# Side-chain requirements for a nanobody against a molybdenum cofactor synthesis domain-containing protein

The site on this molybdenum cofactor synthesis domain-containing protein mixes aromatic and aliphatic side chains with charged ones, across helices and adjoining loops. A binder has to cover the nonpolar surface while leaving nearby polar groups access to water or a suitable partner.

Target sequence: MSTRGPATYDGIVSTETNVTTGTQARPQERDRLGTGRTAAVIIASTSAARGEAADTTGPILVDWLRTRGYEAPEAIVVRDGEPVGQALRTLLIDTPESERPRIIVTSGGTGLAPDDRTPEFTAELLERQSPGLIYAMWRKGLEATTSAVMSRGVAGVRGRSFVINFPGSKGGVKDGITVIDELLEHIQTSIEDTTDHGPRV

Starting nanobody (VHH) sequence: QLQLVESGGGLVQAGGSMRLSCAASGSLSISADGWHRQAPGKQRELVAAILDDLTAYDDSVKGRFTISRDNTKNTVYLQMNSLKVEDTAVYYCARISVFNPTKSYWGQGTQVTVSS

Predicted structure:
Amino acid sequence: MSTRGPATYDGIVSTETNVTTGTQARPQERDRLGTGRTAAVIIASTSAARGEAADTTGPILVDWLRTRGYEAPEAIVVRDGEPVGQALRTLLIDTPESERPRIIVTSGGTGLAPDDRTPEFTAELLERQSPGLIYAMWRKGLEATTSAVMSRGVAGVRGRSFVINFPGSKGGVKDGITVIDELLEHIQTSIEDTTDHGPRV
Amino acid sequence: QLQLVESGGGLVQAGGSMRLSCAASGSLSISADGWHRQAPGKQRELVAAILDDLTAYDDSVKGRFTISRDNTKNTVYLQMNSLKVEDTAVYYCARISVFNPTKSYWGQGTQVTVSS
Repeated sequence: MSTRGPATYDGIVSTETNVTTGTQARPQERDRLGTGRTAAVIIASTSAARGEAADTTGPILVDWLRTRGYEAPEAIVVRDGEPVGQALRTLLIDTPESERPRIIVTSGGTGLAPDDRTPEFTAELLERQSPGLIYAMWRKGLEATTSAVMSRGVAGVRGRSFVINFPGSKGGVKDGITVIDELLEHIQTSIEDTTDHGPRV
Repeated sequence: QLQLVESGGGLVQAGGSMRLSCAASGSLSISADGWHRQAPGKQRELVAAILDDLTAYDDSVKGRFTISRDNTKNTVYLQMNSLKVEDTAVYYCARISVFNPTKSYWGQGTQVTVSS
């Protein structure tokens, strides 16, 4: 595949180029990455779960995943603490294997307060962790704020599901998207290559 | 097993300088280190952080405080210049390893008191 100018006739108007494939429609190719796959968003926020504050990060994450082609429901908003662990177990254990999300992202509960236990619940469910992704997120976040390096999030894999914890702030979520979005195809290909490719549509 | 021990606090006049040290007893690994402070009646706040070659500062101390790390001594420093009464607090160092970010390590704190 070669590079080219404007997007193809099918209404894609991007002029970005590079190569391959299917010609130069990299944004269009990324928009189909999630085809046939689900994604889930969990928000750990006691105030949002009680209706005392608006969930400002869930819509951002859901919109991102939908733009990449995943079937992503509205965010699952739960209180900090044990409810986060239960939401993760429901998605990763209780859900039939063929229905489990390929991508799970969380936001919130990653700080240093006693109730910030999202990383612990996540880590106990992961079969393999990817500390390099957390390092990349820390470096990106330090461009904006000191607190980025005190986020105790983890990232890793269980079965064919990739899970990552994002910070609870809007800025932290946008930084996390920036880091992970560029790697999402590689992550997905890697976890699908170690297991069955899954059913066809 | 990892222990962090702060030193260097004390009493200083406004406008003065002070250097805090945080000695770590663990192995050298990729880690994020930070200095937090807690004034009476206030929540603990992170004022400076370091990860390898990157540093970041809270706006309230930017330009006055400098965080640095000496890997040969496994020690993190906070140089505090142009001190203000508002900088009075207990200062804590903290470390999180990239390989076990669910665990954070804290020192016991050192008091810094800035008199007007």

All structures and binding outcomes here are computed, not measured. Residues are numbered sequentially along each chain rather than by an antibody scheme. Each variant is made from, and compared with, the best design so far, called the current lead.

## CDR2 and CDR3 around target P131 and Y135

The F99L variant looks like neither a better nor a worse predicted binder than the starting design, which remains the current lead. In CDR3, F99 rests against target P131, whereas leucine only grazes it. Elsewhere, contact with target L142 passes from binder L51 to A56, and binder V98 loses target I134. The aromatic ring appears to contribute little.

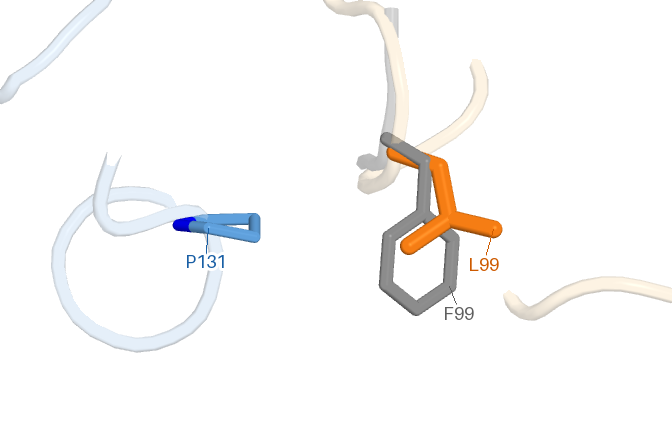
F99L is shown beside target P131, with the old side chain in gray, the new one in orange and the target in blue. Dashes in these pictures mark polar contacts in a single prediction; the description keeps to bonds found in a majority of the models.

In simulations of the complex, the D52Y variant is predicted to bind far less favorably than the current lead. D52, in CDR2, lies against target Y135 and hydrogen bonds to it. With tyrosine, the nanobody has no reliable modelled placement. The bulky ring probably cannot reproduce the bonding geometry of the short carboxylate.

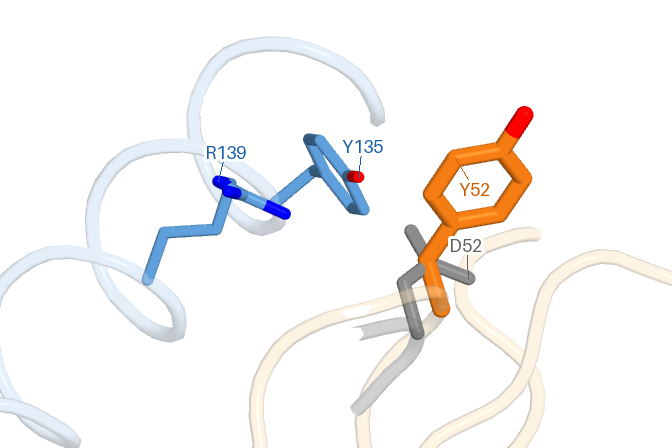
D52Y is shown with target Y135 and R139.

For V98D, the predicted verdict is strongly destabilizing for binding. V98, in CDR3, nestles among target P131, I134, Y135 and W138, a largely nonpolar helical patch. The variant's contacts are uncertain, but burying a charge there would likely cost hydration with little in return.

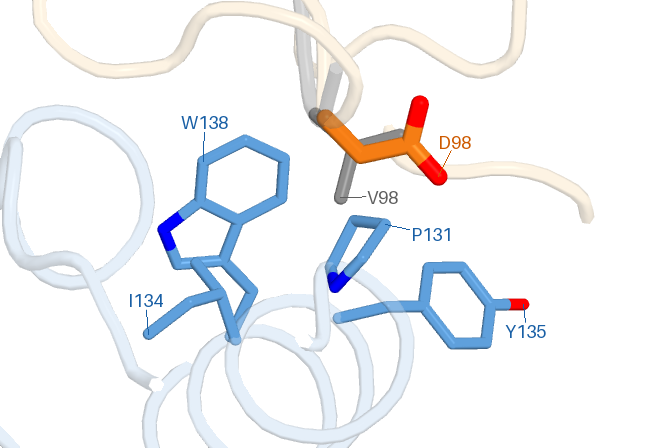
V98D is shown with target P131, I134, Y135 and W138.

The D52I variant looks like a far worse predicted binder than the current lead. No dependable arrangement of the complex emerges. Isoleucine is smaller than tyrosine but cannot form the side-chain hydrogen bond to target Y135, suggesting that the difficulty at this position goes beyond bulk.

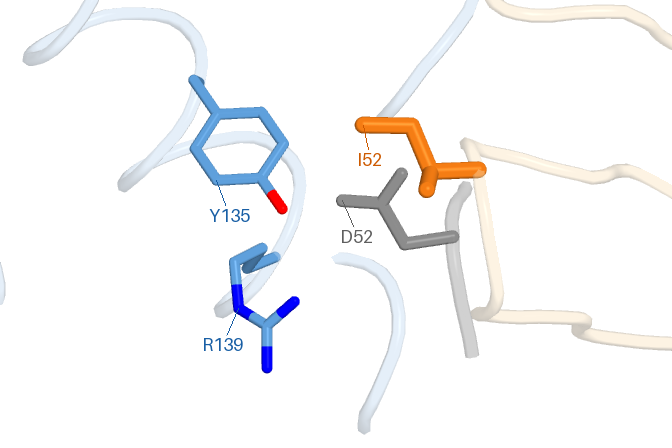
D52I is shown with target Y135 and R139.

## CDR3 along the target loop at R152 and V154

From simulations, the P101L variant is expected to bind about as favorably as the current lead and is not kept. Binder P101 contacts target R152 and V154. Leucine retains V154, gives up R152 and reaches I134 and W138, while binder V98 loses I134. These gains and losses plausibly cancel.

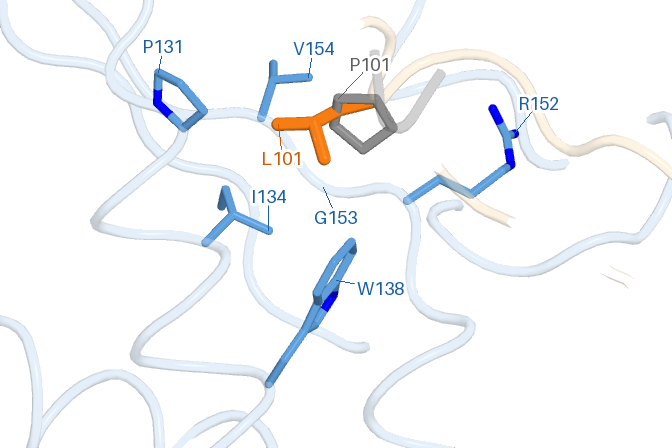
P101L is shown with target P131, I134, W138, R152, G153 and V154.

The T102G substitution is predicted to be destabilizing for binding. Binder T102 sits against target P119 and E120 and makes a backbone hydrogen bond to target R152. Glycine preserves that bond but loses the packing. The missing side chain is the likely cause, perhaps together with greater flexibility in CDR3.

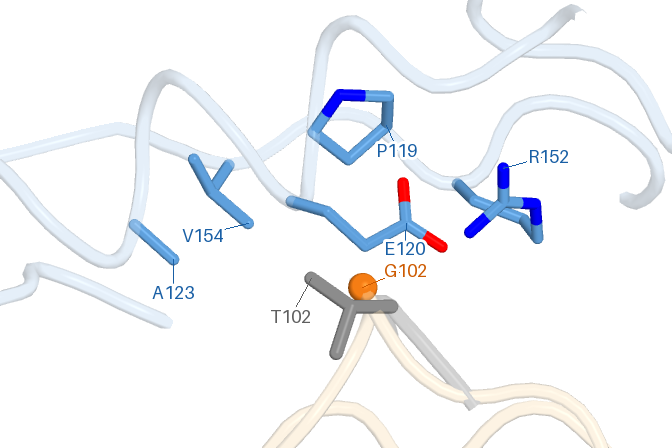
T102G is shown with target P119, E120, A123, R152 and V154.

## The target surface from P131 to T146

The Y57Q variant looks like neither a better nor a worse predicted binder, so the current lead stands. Both tyrosine and glutamine at this CDR2 position make only glancing contact with target T146, and contact with target L142 shifts from binder L51 to A56. Such a peripheral side chain probably has little to gain or lose.

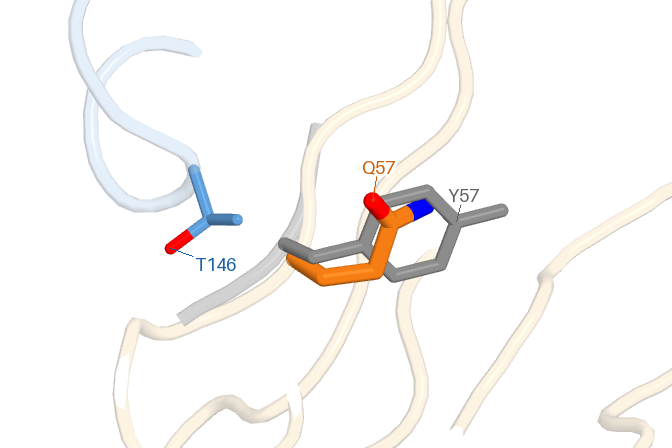
Y57Q is shown with target T146.

In the simulated complex, the V98Y variant is predicted to bind far less favorably than the current lead. Valine fits among target P131, I134, Y135 and W138, whereas the tyrosine variant cannot be placed with confidence. Taken with the aspartate result, this suggests a recess that selects for compact shape as well as nonpolar character.

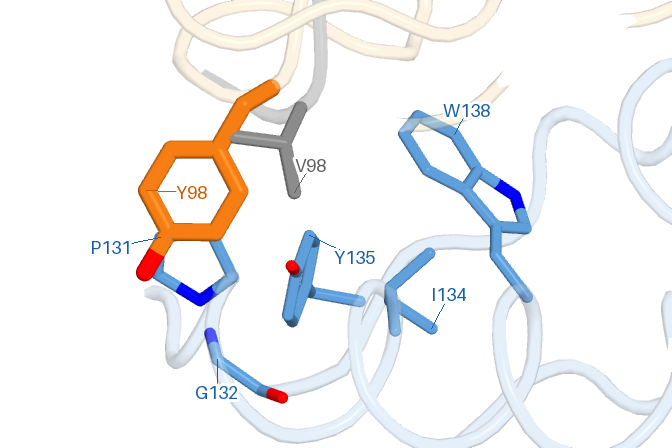
V98Y is shown with target P131, G132, I134, Y135 and W138.

For D52L, the computed verdict is strongly destabilizing for binding. The bound geometry is again unresolved. Leucine resembles aspartate in length and branching but has no polar group to offer target Y135. All the replacements tried here therefore point to a need for the carboxylate's chemistry.

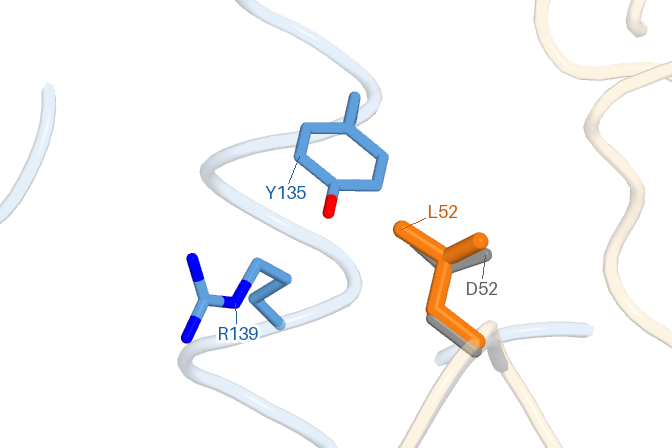
D52L is shown with target Y135 and R139.

The A56S variant looks about equal to the current lead in predicted binding and is set aside. In CDR2, A56 touches target T146. Serine keeps that contact and adds hydrogen bonds to the threonine's backbone and side chain. These bonds may merely replace ones that the same groups would make with water.

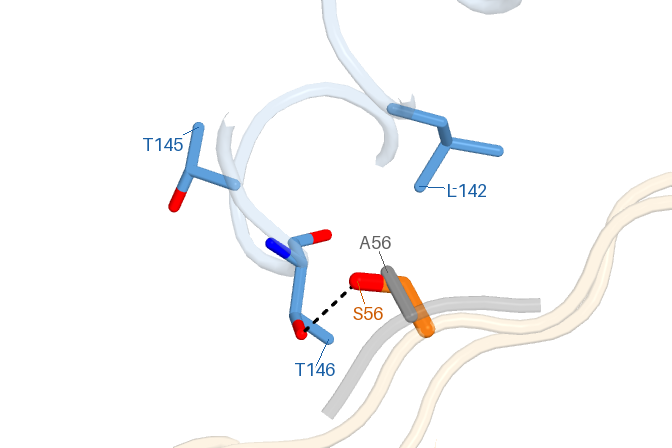
A56S is shown with target L142, T145 and T146.

## The CDR3 edge near target L112

In simulations, the S104A variant is predicted to bind more favorably than the starting design and becomes the current lead. Binder S104 only brushes target L112 and R152, and alanine keeps just the marginal contact with L112. The contacts do not explain the gain. Removing a poorly satisfied hydroxyl or altering the loop's conformational preference could contribute.

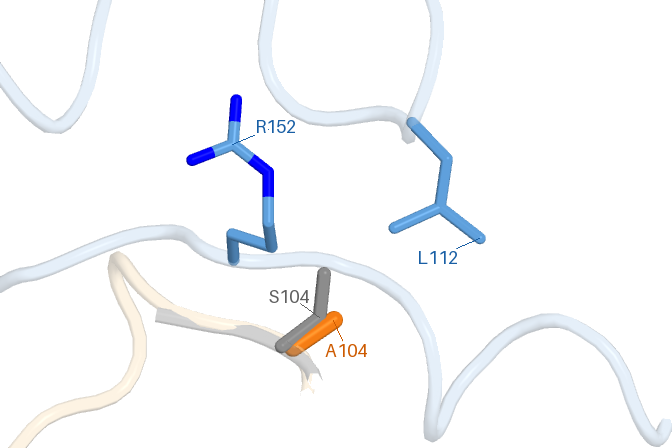
S104A is shown with target L112 and R152.

## CDR2 beside target R139 and T146

Added to the S104A lead, L54W is predicted to be strongly destabilizing for binding. Binder L54 lies against target R139 and L142. Tryptophan keeps both and reaches E143, and binder L46 gains contact with target M150. However, the salt bridge between binder D53 and target R139 disappears. The large ring may disrupt this charge pair at a cost that the extra packing cannot repay.

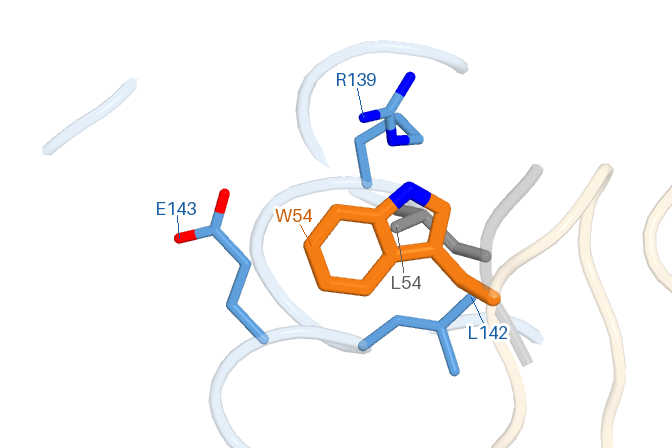
L54W is shown with target R139, L142 and E143.

The A56S variant, now on the S104A background, looks like neither a better nor a worse predicted binder than the current lead. Serine again adds hydrogen bonds to target T146 where alanine only makes contact, and binder Y57 gains a backbone hydrogen bond to the same residue. Extra polar bonding here seems to bring no net benefit, and alanine stays.

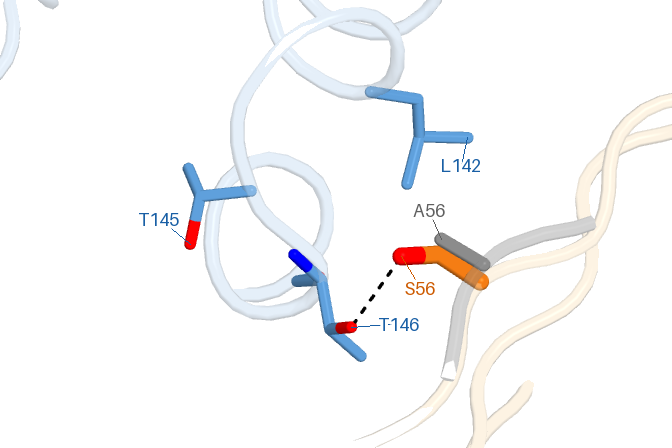
A56S is shown with target L142, T145 and T146.

## CDR1 facing target W138 and V149

From simulations of the complex, the A32I variant is expected to bind far more favorably than the current lead. Binder A32 contacts target W138 and V149. Isoleucine retains both and extends to L142 and M150, although framework residue L46 of the binder loses target T146. The larger aliphatic group probably fills nonpolar space between the target's helix and loop that a methyl group leaves empty. A32I+S104A becomes the current lead.

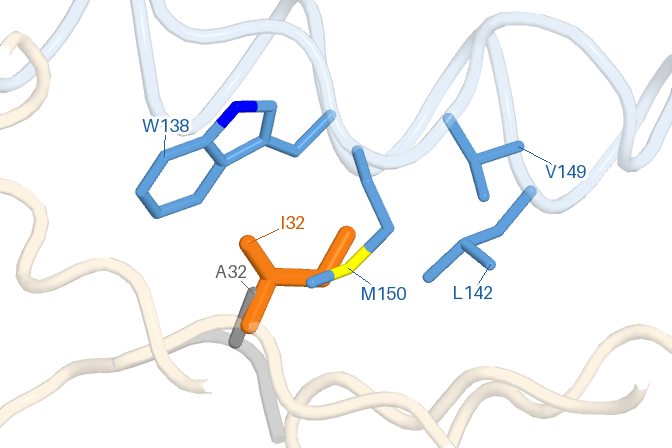
A32I is shown with target W138, L142, V149 and M150.

## CDR3 against the target helices

For T102G on the A32I+S104A background, the predicted verdict is destabilizing for binding. The backbone hydrogen bond to target R152 again survives while contacts with P119 and E120 vanish. Binder I96 and A104 pick up target R152, and binder V98 loses target I134. A penalty on both backgrounds supports a role for the threonine side chain, which is retained.

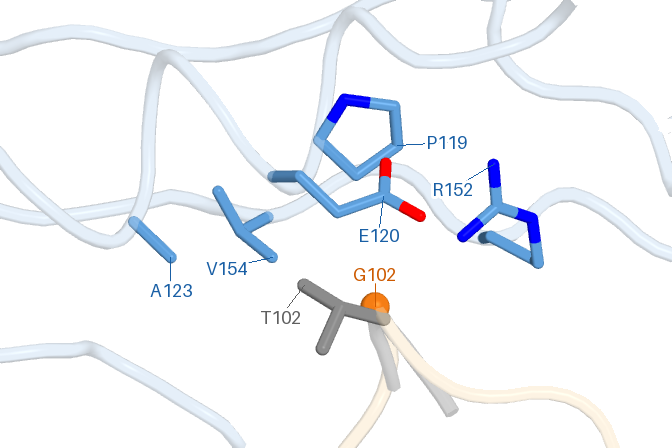
T102G is shown with target P119, E120, A123, R152 and V154.

The V98F variant looks like a far worse predicted binder than the current lead. Phenylalanine keeps target P131 and Y135 and adds G132, but gives up valine's contacts with I134 and W138. Nearby, binder F99 loses target P131 and binder P101 loses target V154. The ring appears too large for the recess and may displace the surrounding CDR3, so hydrophobicity alone seems insufficient.

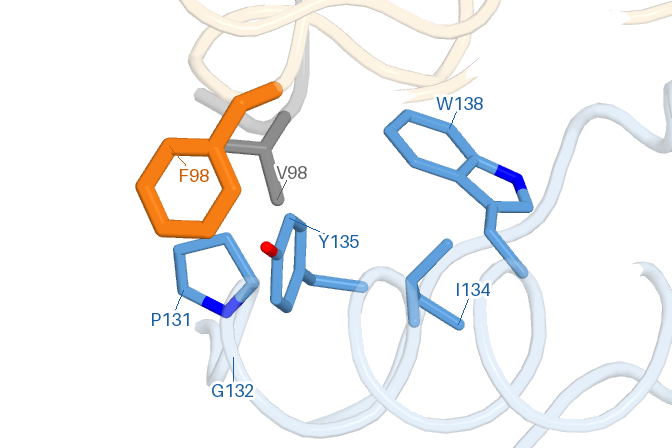
V98F is shown with target P131, G132, I134, Y135 and W138.

## The interface as a whole

The best design overall is A32I+S104A. It is predicted to bind far better than the starting nanobody, and its interface is modelled with confidence.

Final sequence: QLQLVESGGGLVQAGGSMRLSCAASGSLSISIDGWHRQAPGKQRELVAAILDDLTAYDDSVKGRFTISRDNTKNTVYLQMNSLKVEDTAVYYCARISVFNPTKAYWGQGTQVTVSS

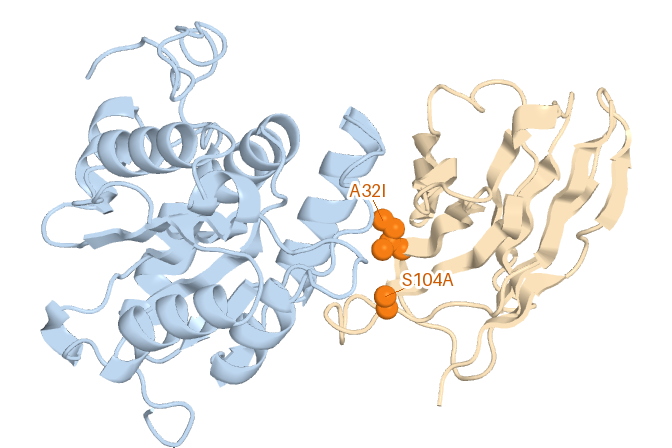
The final complex is shown with the target in pale blue, the binder in pale orange and the A32I+S104A side chains as orange spheres.

The predictions favor a closely fitted aliphatic core around target W138, formed by binder I32, L51, I96 and V98. At position 32 they prefer isoleucine, which reaches target L142 and M150, to alanine. At position 98 they prefer compact valine to aspartate or an aromatic ring. The roles of L51 and I96 rest on contacts alone, since neither is varied.

Around this core, the predictions favor aspartate at binder position 52 for its hydrogen bond to target Y135, and threonine at 102 against target P119 and E120. They also favor leucine at binder position 54, which leaves the D53 salt bridge to target R139 intact, and alanine over serine at 104 for reasons that remain unclear. Binder positions 56, 57, 99 and 101 tolerate the substitutions tried without benefit.

The choices to avoid, on these predictions, are aliphatic or aromatic replacements at binder position 52, negative charge or bulk at 98, tryptophan at 54 and glycine at 102. Added size is favored where it appears to fill nonpolar space while preserving the surrounding polar contacts.